A tryptophan on a helix, with two arginines close by, marked the binding site on the target, a DotU family type IV/VI secretion system protein from Pseudomonas aeruginosa. The binder was a 79-residue minibinder. None of the designs was made or assayed, so all structures and binding effects are predictions.

Target sequence: MPEGSAGPFSQAYQEQPLSTAFRQAWQEWLEAWGALDRDAQDVPRMVERALELSTRITRRLWRSAFASVGDAAGVQVKAMVYAFVALVDETLVFSAWPGQGAWQEKPLESHLYGSRQAGEYLPLAIKRLLDERAPASRDLANVYLQCLILGFRGRLRGPRGEALHEKWRQALFALPAAVRRSAASTRRSGRWSASRAGRAATKRRGC

Starting binder: MTEEEVKEVKEEAERLRGMVFNKQEDFGPDPEAFDAFDEAFDAFQRTGSEEDLEKLKEKMEDLKEVIREKGYDPDEVFN

The two are predicted to dock like this:
């Protein structure tokens, strides 16, 4: 698949909408992060700008993913967005930049979700997906694979989790398509649409 | 405006954003009220002005109404 190109491979968005949206958001984030002035003249402002760009891209990712997959895959969209936030935090906590300490103190996850669990929770979500007898989503598995390839470690970082990290990358890559293609009709395509309402049914919690 | 008022509004704004993000599956596509809220929050954090604080409070009330429409209590501690 051509990098950064939307040529004849745009069909991948229709077949793996979560993975495609995730990859596009990550590329957008890397560009914005790379363009950010990281000289240490005003660290609070630098951190504020990093937070603002990360939040905006995260919200755009949420919006475009729902436009692509609809209401039936809301749980999978949520999992994908959380994985994106976890990857941003891993990158900014473990990269050398003047705001590194401030980001470790209050990462993007804390700002958006109010929690600081991604280092433990995302590995648990990956393991849960790998332990499923018939995984519901090859697309979500590809999101998790991309997270690991792009450098997410979390609790796998210590006590020396590199072997497990490689094992999971191999397992995610080898995972066959789900026995049932999807739990819902997810063969939707199209661009993000703000007016795509879907079922606005009141789902408080539980199904 | 006081330092205490600013702190309380920022904490409440972050709490409300957290409610929406933790229940993304129930909110579907990003609601317009959430967009307006987030823009007001960002503007206030950038300027610190009383005008932007009042605008943020207004958009927070709009967001609370959407949260209620989804069947949640915007004043309840979130899990």
């Amino acid at each position: 698949m051509p990098e950064g190109s939307a040529g004849p491979f745009s069909q991948a968005y229709q077949e793996q909408p979560l993975s495609t949206a995730f990859r596009q958001a990550w590329q957008e984030w890397l560009e914005a992060w790379g363009a950010l002035d990281r000289d240490a003249q005003d660290v609070p402002r630098m951190v504020e700008r990093a937070l603002e760009l990360s939040t905006r891209i995260t919200r755009r990712l949420w919006r475009s993913a729902f436009a692509s997959v609809g209401d039936a895959a809301g749980v999978q969209v949520k999992a994908m967005v959380y994985a994106f936030v976890a990857l941003v935090d891993e990158t900014l906590v473990f990269s050398a930049w003047p705001g590194q300490g401030a980001w470790q103190e209050k990462p993007l996850e804390s700002h958006l979700y109010g929690s600081r669990q991604a280092g433990e929770y995302l590995p648990l979500a990956i393991k849960r997906l790998l332990d499923e007898r018939a995984p519901a989503s090859r697309d979500l598995a590809n999101v998790y694979l991309q997270c690991l390839i792009l450098g997410f470690r979390g609790r796998l970082r210590g006590p020396r989790g590199e072997a497990l990290h490689e094992k999971w990358r191999q397992a995610l890559f080898a995972l066959p398509a789900a026995v049932r293609r999807s739990a819902a009709s997810t063969r939707r395509s199209g661009r993000w649409s703000a007016s795509r309402a879907g079922r606005a049914a009141t789902k408080r919690r539980g199904c | 405006m006081t330092e205490e008022e600013v702190k309380e509004v920022k904490e409440e704004a972050e709490r409300l954003r957290g409610m929406v993000f933790n229940k993304q599956e129930d909110f579907g596509p990003d609601p317009e009220a959430f967009d307006a809220f987030d823009e007001a929050f960002d503007a206030f954090q950038r300027t610190g002005s009383e005008e932007d604080l009042e605008k943020l409070k207004e958009k927070m009330e709009d967001l609370k109404e959407v949260i209620r429409e989804k069947g949640y209590d915007p004043d309840e501690v979130f899990n």

In the starting model, binder helix 1 lay against target Trp62, Lys78, Leu112 and Tyr113. The loop after it reached target Phe66, and helix 2 faced target Arg59 and Arg63.

## Variant 1: p.Asp38Met

Binder Asp38, in helix 2, rested against target Arg59 and formed a salt bridge with it. When p.Asp38Met was made, predicted binding went up, and the substitution was carried forward.

The methionine only grazed target Thr55. Binder Gln24 gained a hydrogen bond to target Tyr113, while binder Glu14 lost one to target His111. A flexible, uncharged side chain may have suited this spot, but the contacts did not clearly explain the gain.

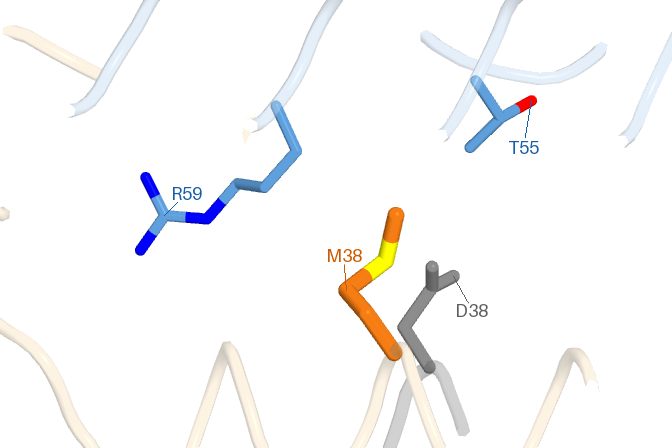
Close-up of p.Asp38Met, with the old side chain in gray, the new one in orange, and target Thr55 and Arg59 in blue. The close-ups each come from a single predicted structure, whose polar contacts are dashed; the discussion ignores those that don't recur across predictions.

## Variant 2: p.Asn22Asp

In helix 1, binder Asn22 made a backbone hydrogen bond to target Lys78 and also bonded to the backbone of target Tyr113. Once p.Asn22Asp was introduced, the modelled interaction weakened greatly, and Asn22 was retained.

The aspartate added a salt bridge with Lys78 but lost the bond to Tyr113. An amide can donate a hydrogen bond where a carboxylate cannot, which probably mattered more than the added charge pair.

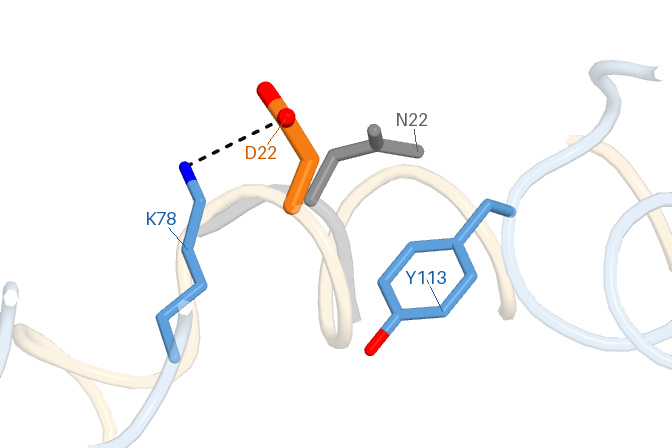
The p.Asn22Asp substitution beside target Lys78 and Tyr113.

## Variant 3: p.Asp35Pro

Binder Asp35, in helix 2, formed salt bridges with target Arg59 and Arg63. Computed affinity after p.Asp35Pro stood far below that of the best design so far, and the variant was dropped.

The binder could not be placed reliably on the target. Proline removed the negative charge and may also have distorted the helix.

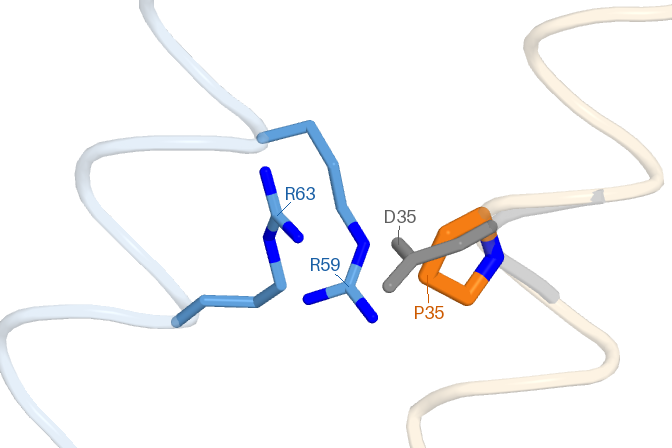
The p.Asp35Pro variant laid onto the earlier design's pose, with target Arg59 and Arg63.

## Variant 4: p.Glu39Asp

Binder Glu39, a turn further along helix 2, had no lasting contact with the target. Predicted binding after p.Glu39Asp was stronger, and this became the best design so far.

Asp39 formed a salt bridge with target Arg59, perhaps because the shorter side chain placed its charge better. Binder Phe27 also settled against target Trp62, and binder Asp35 gained a backbone hydrogen bond to Arg59. Binder Glu14 lost its salt bridge to target Lys106, and binder Gly28 its backbone bond to Trp62.

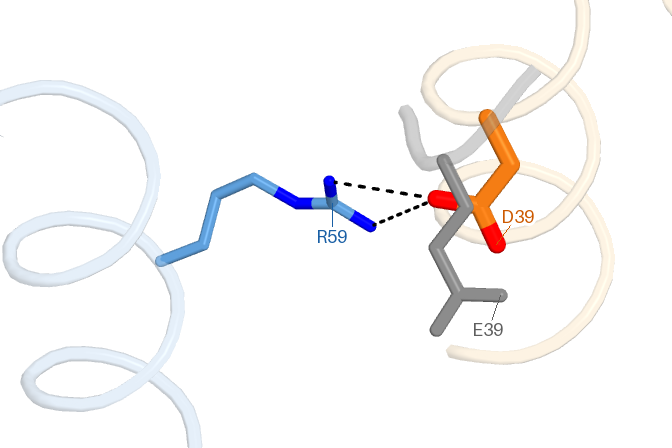
The p.Glu39Asp substitution beside target Arg59.

## Variant 5: p.Asp35Arg

The p.Asp35Arg variant reversed the charge of the binder residue that paired with target Arg59 and Arg63. Compared with the best design so far, its computed binding was judged far worse, and it was set aside.

No trustworthy bound arrangement emerged. Repulsion between the new arginine and those of the target was the likely cause.

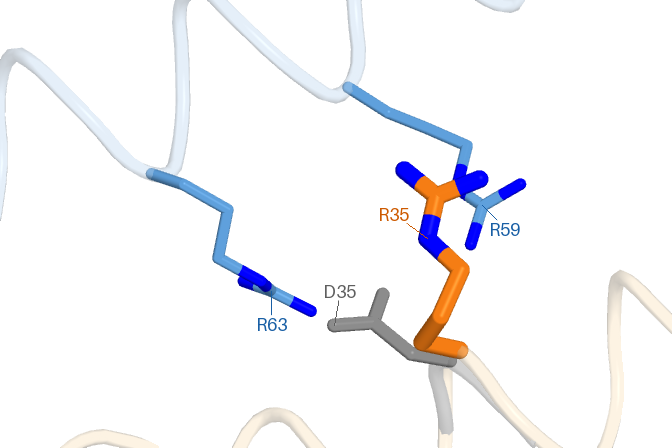
The p.Asp35Arg variant superimposed on the earlier design's pose, with target Arg59 and Arg63.

## Variant 6: p.Phe21Asn

Binder Phe21, in helix 1, nestled against target Leu112 and Tyr113. With p.Phe21Asn, predicted binding went down sharply, so Phe21 stayed.

The asparagine still touched both residues and hydrogen-bonded to the Leu112 backbone. However, binder Val20 lost contact with target Trp62, and binder Gln24 with target Val81 and Tyr113. A small polar group was probably a poor replacement for a broad ring on this hydrophobic patch.

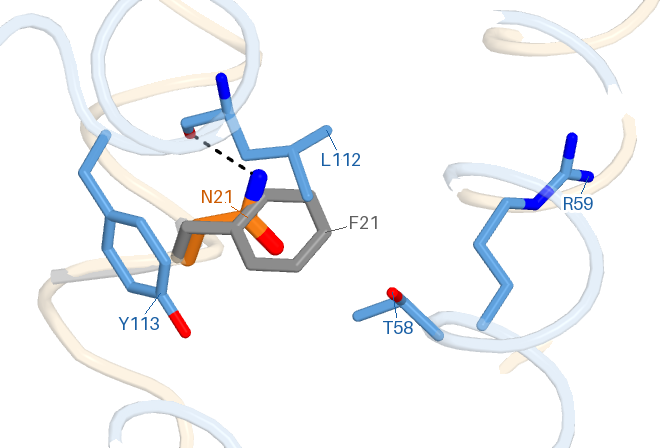
The p.Phe21Asn substitution with target Thr58, Arg59, Leu112 and Tyr113.

## Variant 7: p.Phe21Leu

Here leucine replaced the binder ring that lay against target Leu112 and Tyr113. Once p.Phe21Leu was introduced, the predicted interaction weakened greatly, and the variant was discarded.

Leucine kept both contacts and binder Arg17 came to rest on Leu112, but binder Val20 again parted from target Trp62. Together with the asparagine result, this suggested that the position needed the ring's size or flat shape, beyond hydrophobicity alone.

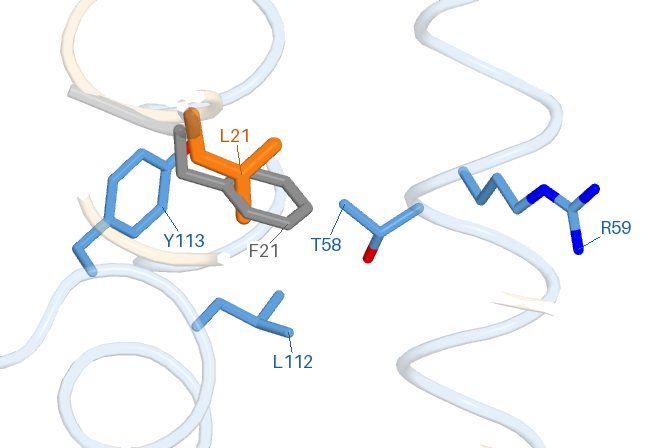
The p.Phe21Leu substitution with target Thr58, Arg59, Leu112 and Tyr113.

## Variant 8: p.Glu25Arg

Binder Glu25, in helix 1, lay across target Gly74 and Val75 and formed a salt bridge with target Lys78. Expected affinity after p.Glu25Arg stood below that of the best design so far, and Glu25 was kept.

The arginine preserved the packing but lost the salt bridge, which pointed to a preference for negative charge beside the lysine.

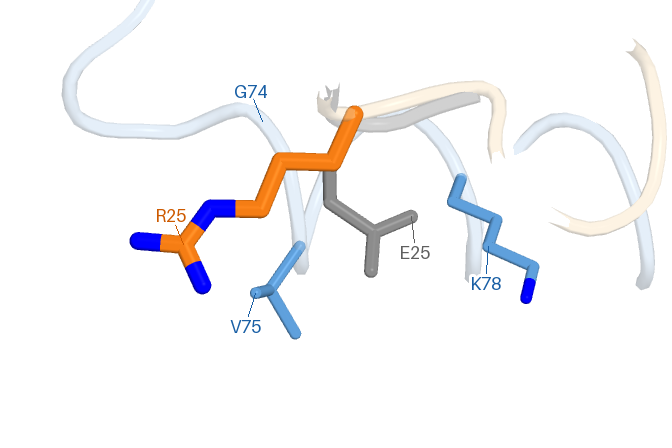
The p.Glu25Arg substitution near target Gly74, Val75 and Lys78.

## Variant 9: p.Met38Tyr

By this stage, binder Met38 leaned on target Arg59. Modelled binding after p.Met38Tyr was much weaker, so the methionine remained.

The tyrosine touched target Thr55 as well as Arg59, but binder Asp35 lost its backbone hydrogen bond to that arginine. The rigid ring may have crowded a spot to which methionine could adapt.

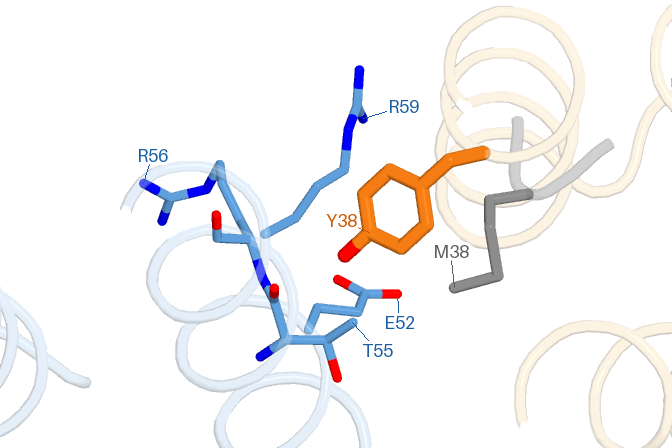
The p.Met38Tyr substitution with target Glu52, Thr55, Arg56 and Arg59.

## Variant 10: p.Asp35Tyr

The p.Asp35Tyr variant put an aromatic ring where the binder's aspartate bridged target Arg59 and Arg63. Against the best design so far, its predicted binding was judged far worse, and it was not kept.

The tyrosine lay against both arginines and retained the backbone bond to Arg59, but packing apparently could not replace the salt bridges. At target Trp62, binder Gly28 regained its backbone bond and binder Phe27 lost contact. Binder Gln24 also lost its bond to target Tyr113.

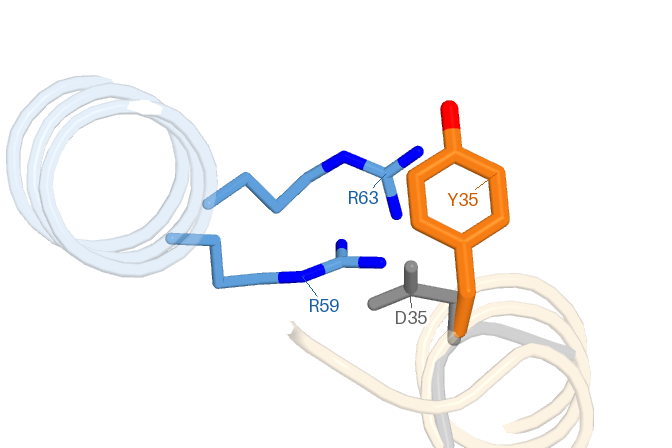
The p.Asp35Tyr substitution beside target Arg59 and Arg63.

## Variant 11: p.Asp42Glu

Binder Asp42, in helix 2, made no consistent contact with the target. When p.Asp42Glu was made, computed binding went up, and the substitution joined p.Asp38Met and p.Glu39Asp in the best design so far.

Glu42 formed a salt bridge with target Arg59, although binder Gln24 lost its hydrogen bond to target Tyr113. The extra methylene probably brought the carboxylate within reach of the arginine.

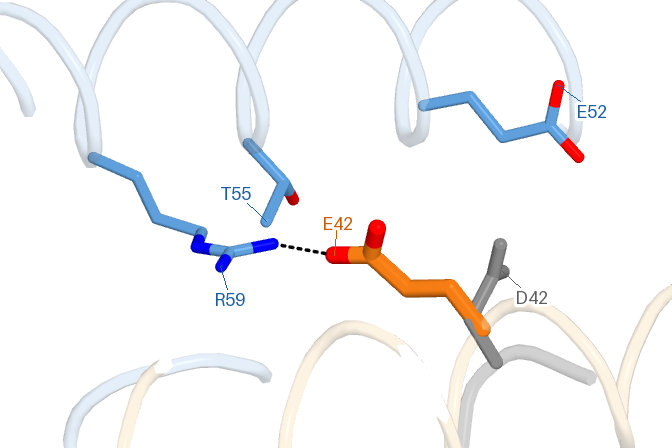
The p.Asp42Glu substitution with target Glu52, Thr55 and Arg59.

## Variant 12: p.Glu14Arg

Binder Glu14, in helix 1, now only brushed target Lys106. Once p.Glu14Arg was introduced, the modelled interaction persisted essentially unaltered, and the substitution was not adopted.

The arginine put a positive charge near the lysine. Flexible side chains at the edge of an interface can often avoid each other, which may explain the tolerance.

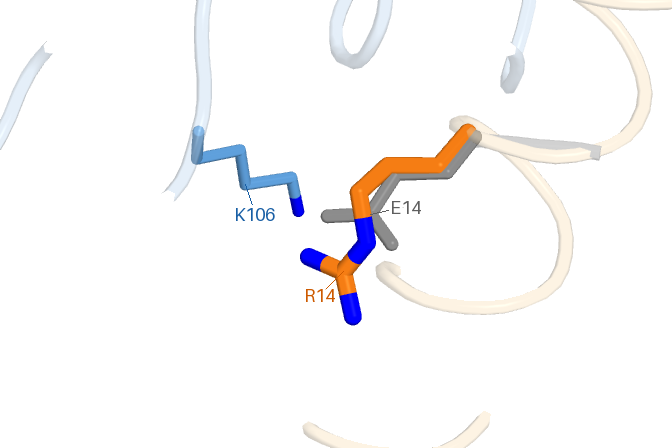
The p.Glu14Arg substitution near target Lys106.

## Variant 13: p.Phe27Tyr

Binder Phe27, at the end of helix 1, rested on target Trp62. Predicted affinity after p.Phe27Tyr stood about level with that of the best design so far, and Phe27 stayed.

The tyrosine made the same contact, so its hydroxyl seemed neither to help nor to interfere.

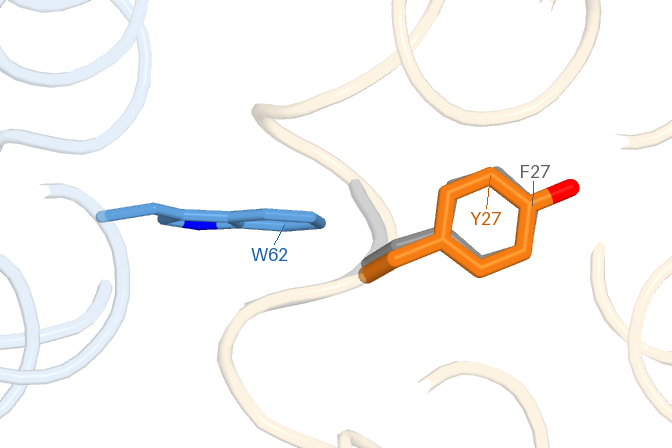
The p.Phe27Tyr substitution beside target Trp62.

## Variant 14: p.Asp39Leu

Binder Asp39 held a salt bridge with target Arg59. Computed binding after p.Asp39Leu was much weaker, and the aspartate was retained.

The leucine found no stable partner. Binder Phe27 and Pro29 left target Trp62 and Asp71 respectively, binder Asp35 lost its backbone bond to Arg59, and binder Glu42 sat near the like-charged target Glu52. Renewed contacts from binder Glu14 and Phe21 did not compensate. Since glutamate had also fared worse here, both the charge and the short reach of aspartate probably counted.

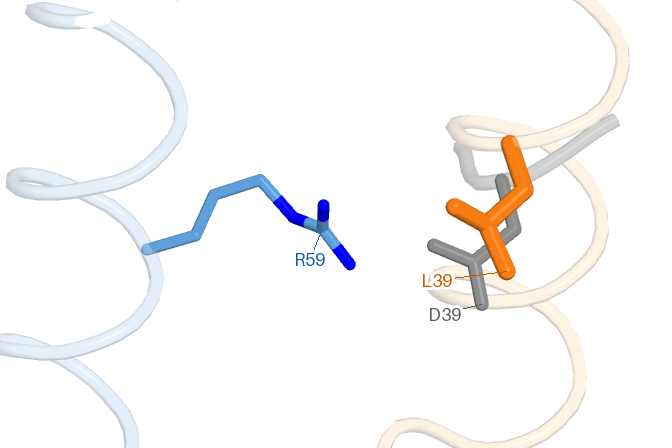
The p.Asp39Leu substitution with target Arg59.

## Variant 15: p.Gly28Asn

Gly28, in the binder's loop, lightly skimmed target Trp62, Arg63 and Phe66. The p.Gly28Asn variant was compared with the best design so far. Its modelled binding was judged far worse, and glycine was kept.

The binder adopted a different pose, with the asparagine against target Phe66 and Asp71. The earlier arrangement may have depended on glycine's small size or backbone freedom.

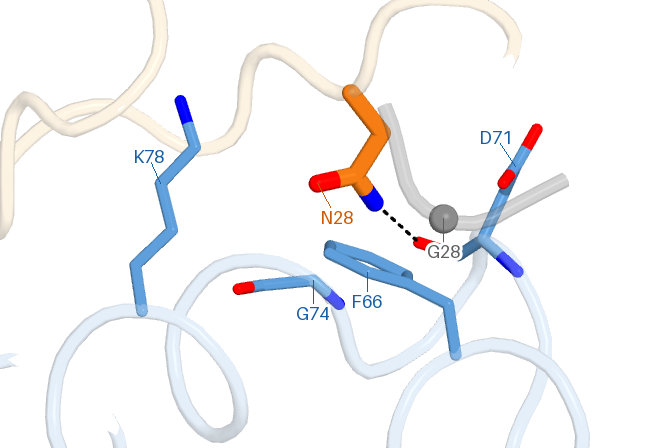
The p.Gly28Asn substitution, with the old binder laid onto the new pose, beside target Phe66, Asp71, Gly74 and Lys78.

## Variant 16: p.Asp35Asn

An amide of similar size replaced the binder carboxylate that paired with target Arg59 and Arg63. With p.Asp35Asn, predicted binding went down, and Asp35 remained.

The asparagine hydrogen-bonded to Arg59 but formed neither salt bridge. Binder Phe21 and Gly28 engaged target Trp62 in place of binder Phe27, and binder Pro29 left target Asp71. The penalty was milder than with proline, arginine or tyrosine, suggesting that similar shape and polarity partly made up for the missing charge.

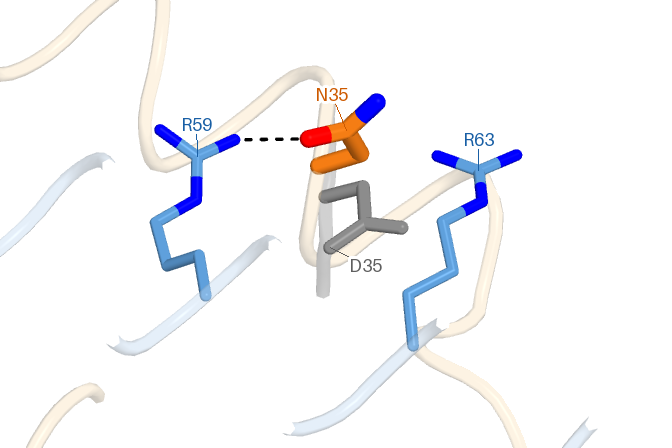
The p.Asp35Asn substitution beside target Arg59 and Arg63.

## The best design overall

The best design carried p.Asp38Met, p.Glu39Asp and p.Asp42Glu. Its predicted binding was far better than that of the start, and its interface was modelled with confidence.

Final binder: MTEEEVKEVKEEAERLRGMVFNKQEDFGPDPEAFDAFMDAFEAFQRTGSEEDLEKLKEKMEDLKEVIREKGYDPDEVFN

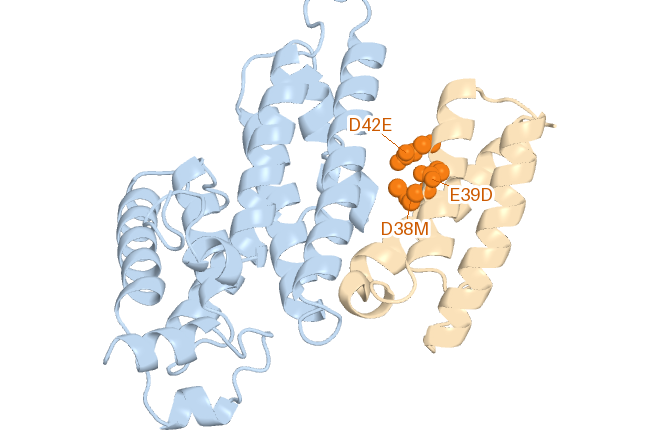
The whole final complex, with the target in pale blue, the binder in pale orange, and side chains that differ from the start as orange spheres.

## What the target wanted from a binder

On binder helix 2, the predictions favored acids of suitable length facing the target's arginines: Asp35 bridging Arg59 and Arg63, with a short Asp39 and a longer Glu42 also reaching Arg59. Between these acids, flexible Met38 was preferred to aspartate or tyrosine.

On helix 1 and the loop, they favored aromatic Phe21 against target Leu112 and Tyr113, the Asn22 amide for the Tyr113 backbone, acidic Glu25 beside target Lys78, and glycine at 28. Binder position 27 accepted phenylalanine or tyrosine against target Trp62, and position 14 tolerated a charge reversal.

The binder changes predicted to cost affinity, and so best avoided, were removing the negative charge at 25, 35 or 39, shrinking the side chain at 21, placing an acid at 22 or a bulky ring at 38, and adding a side chain at 28.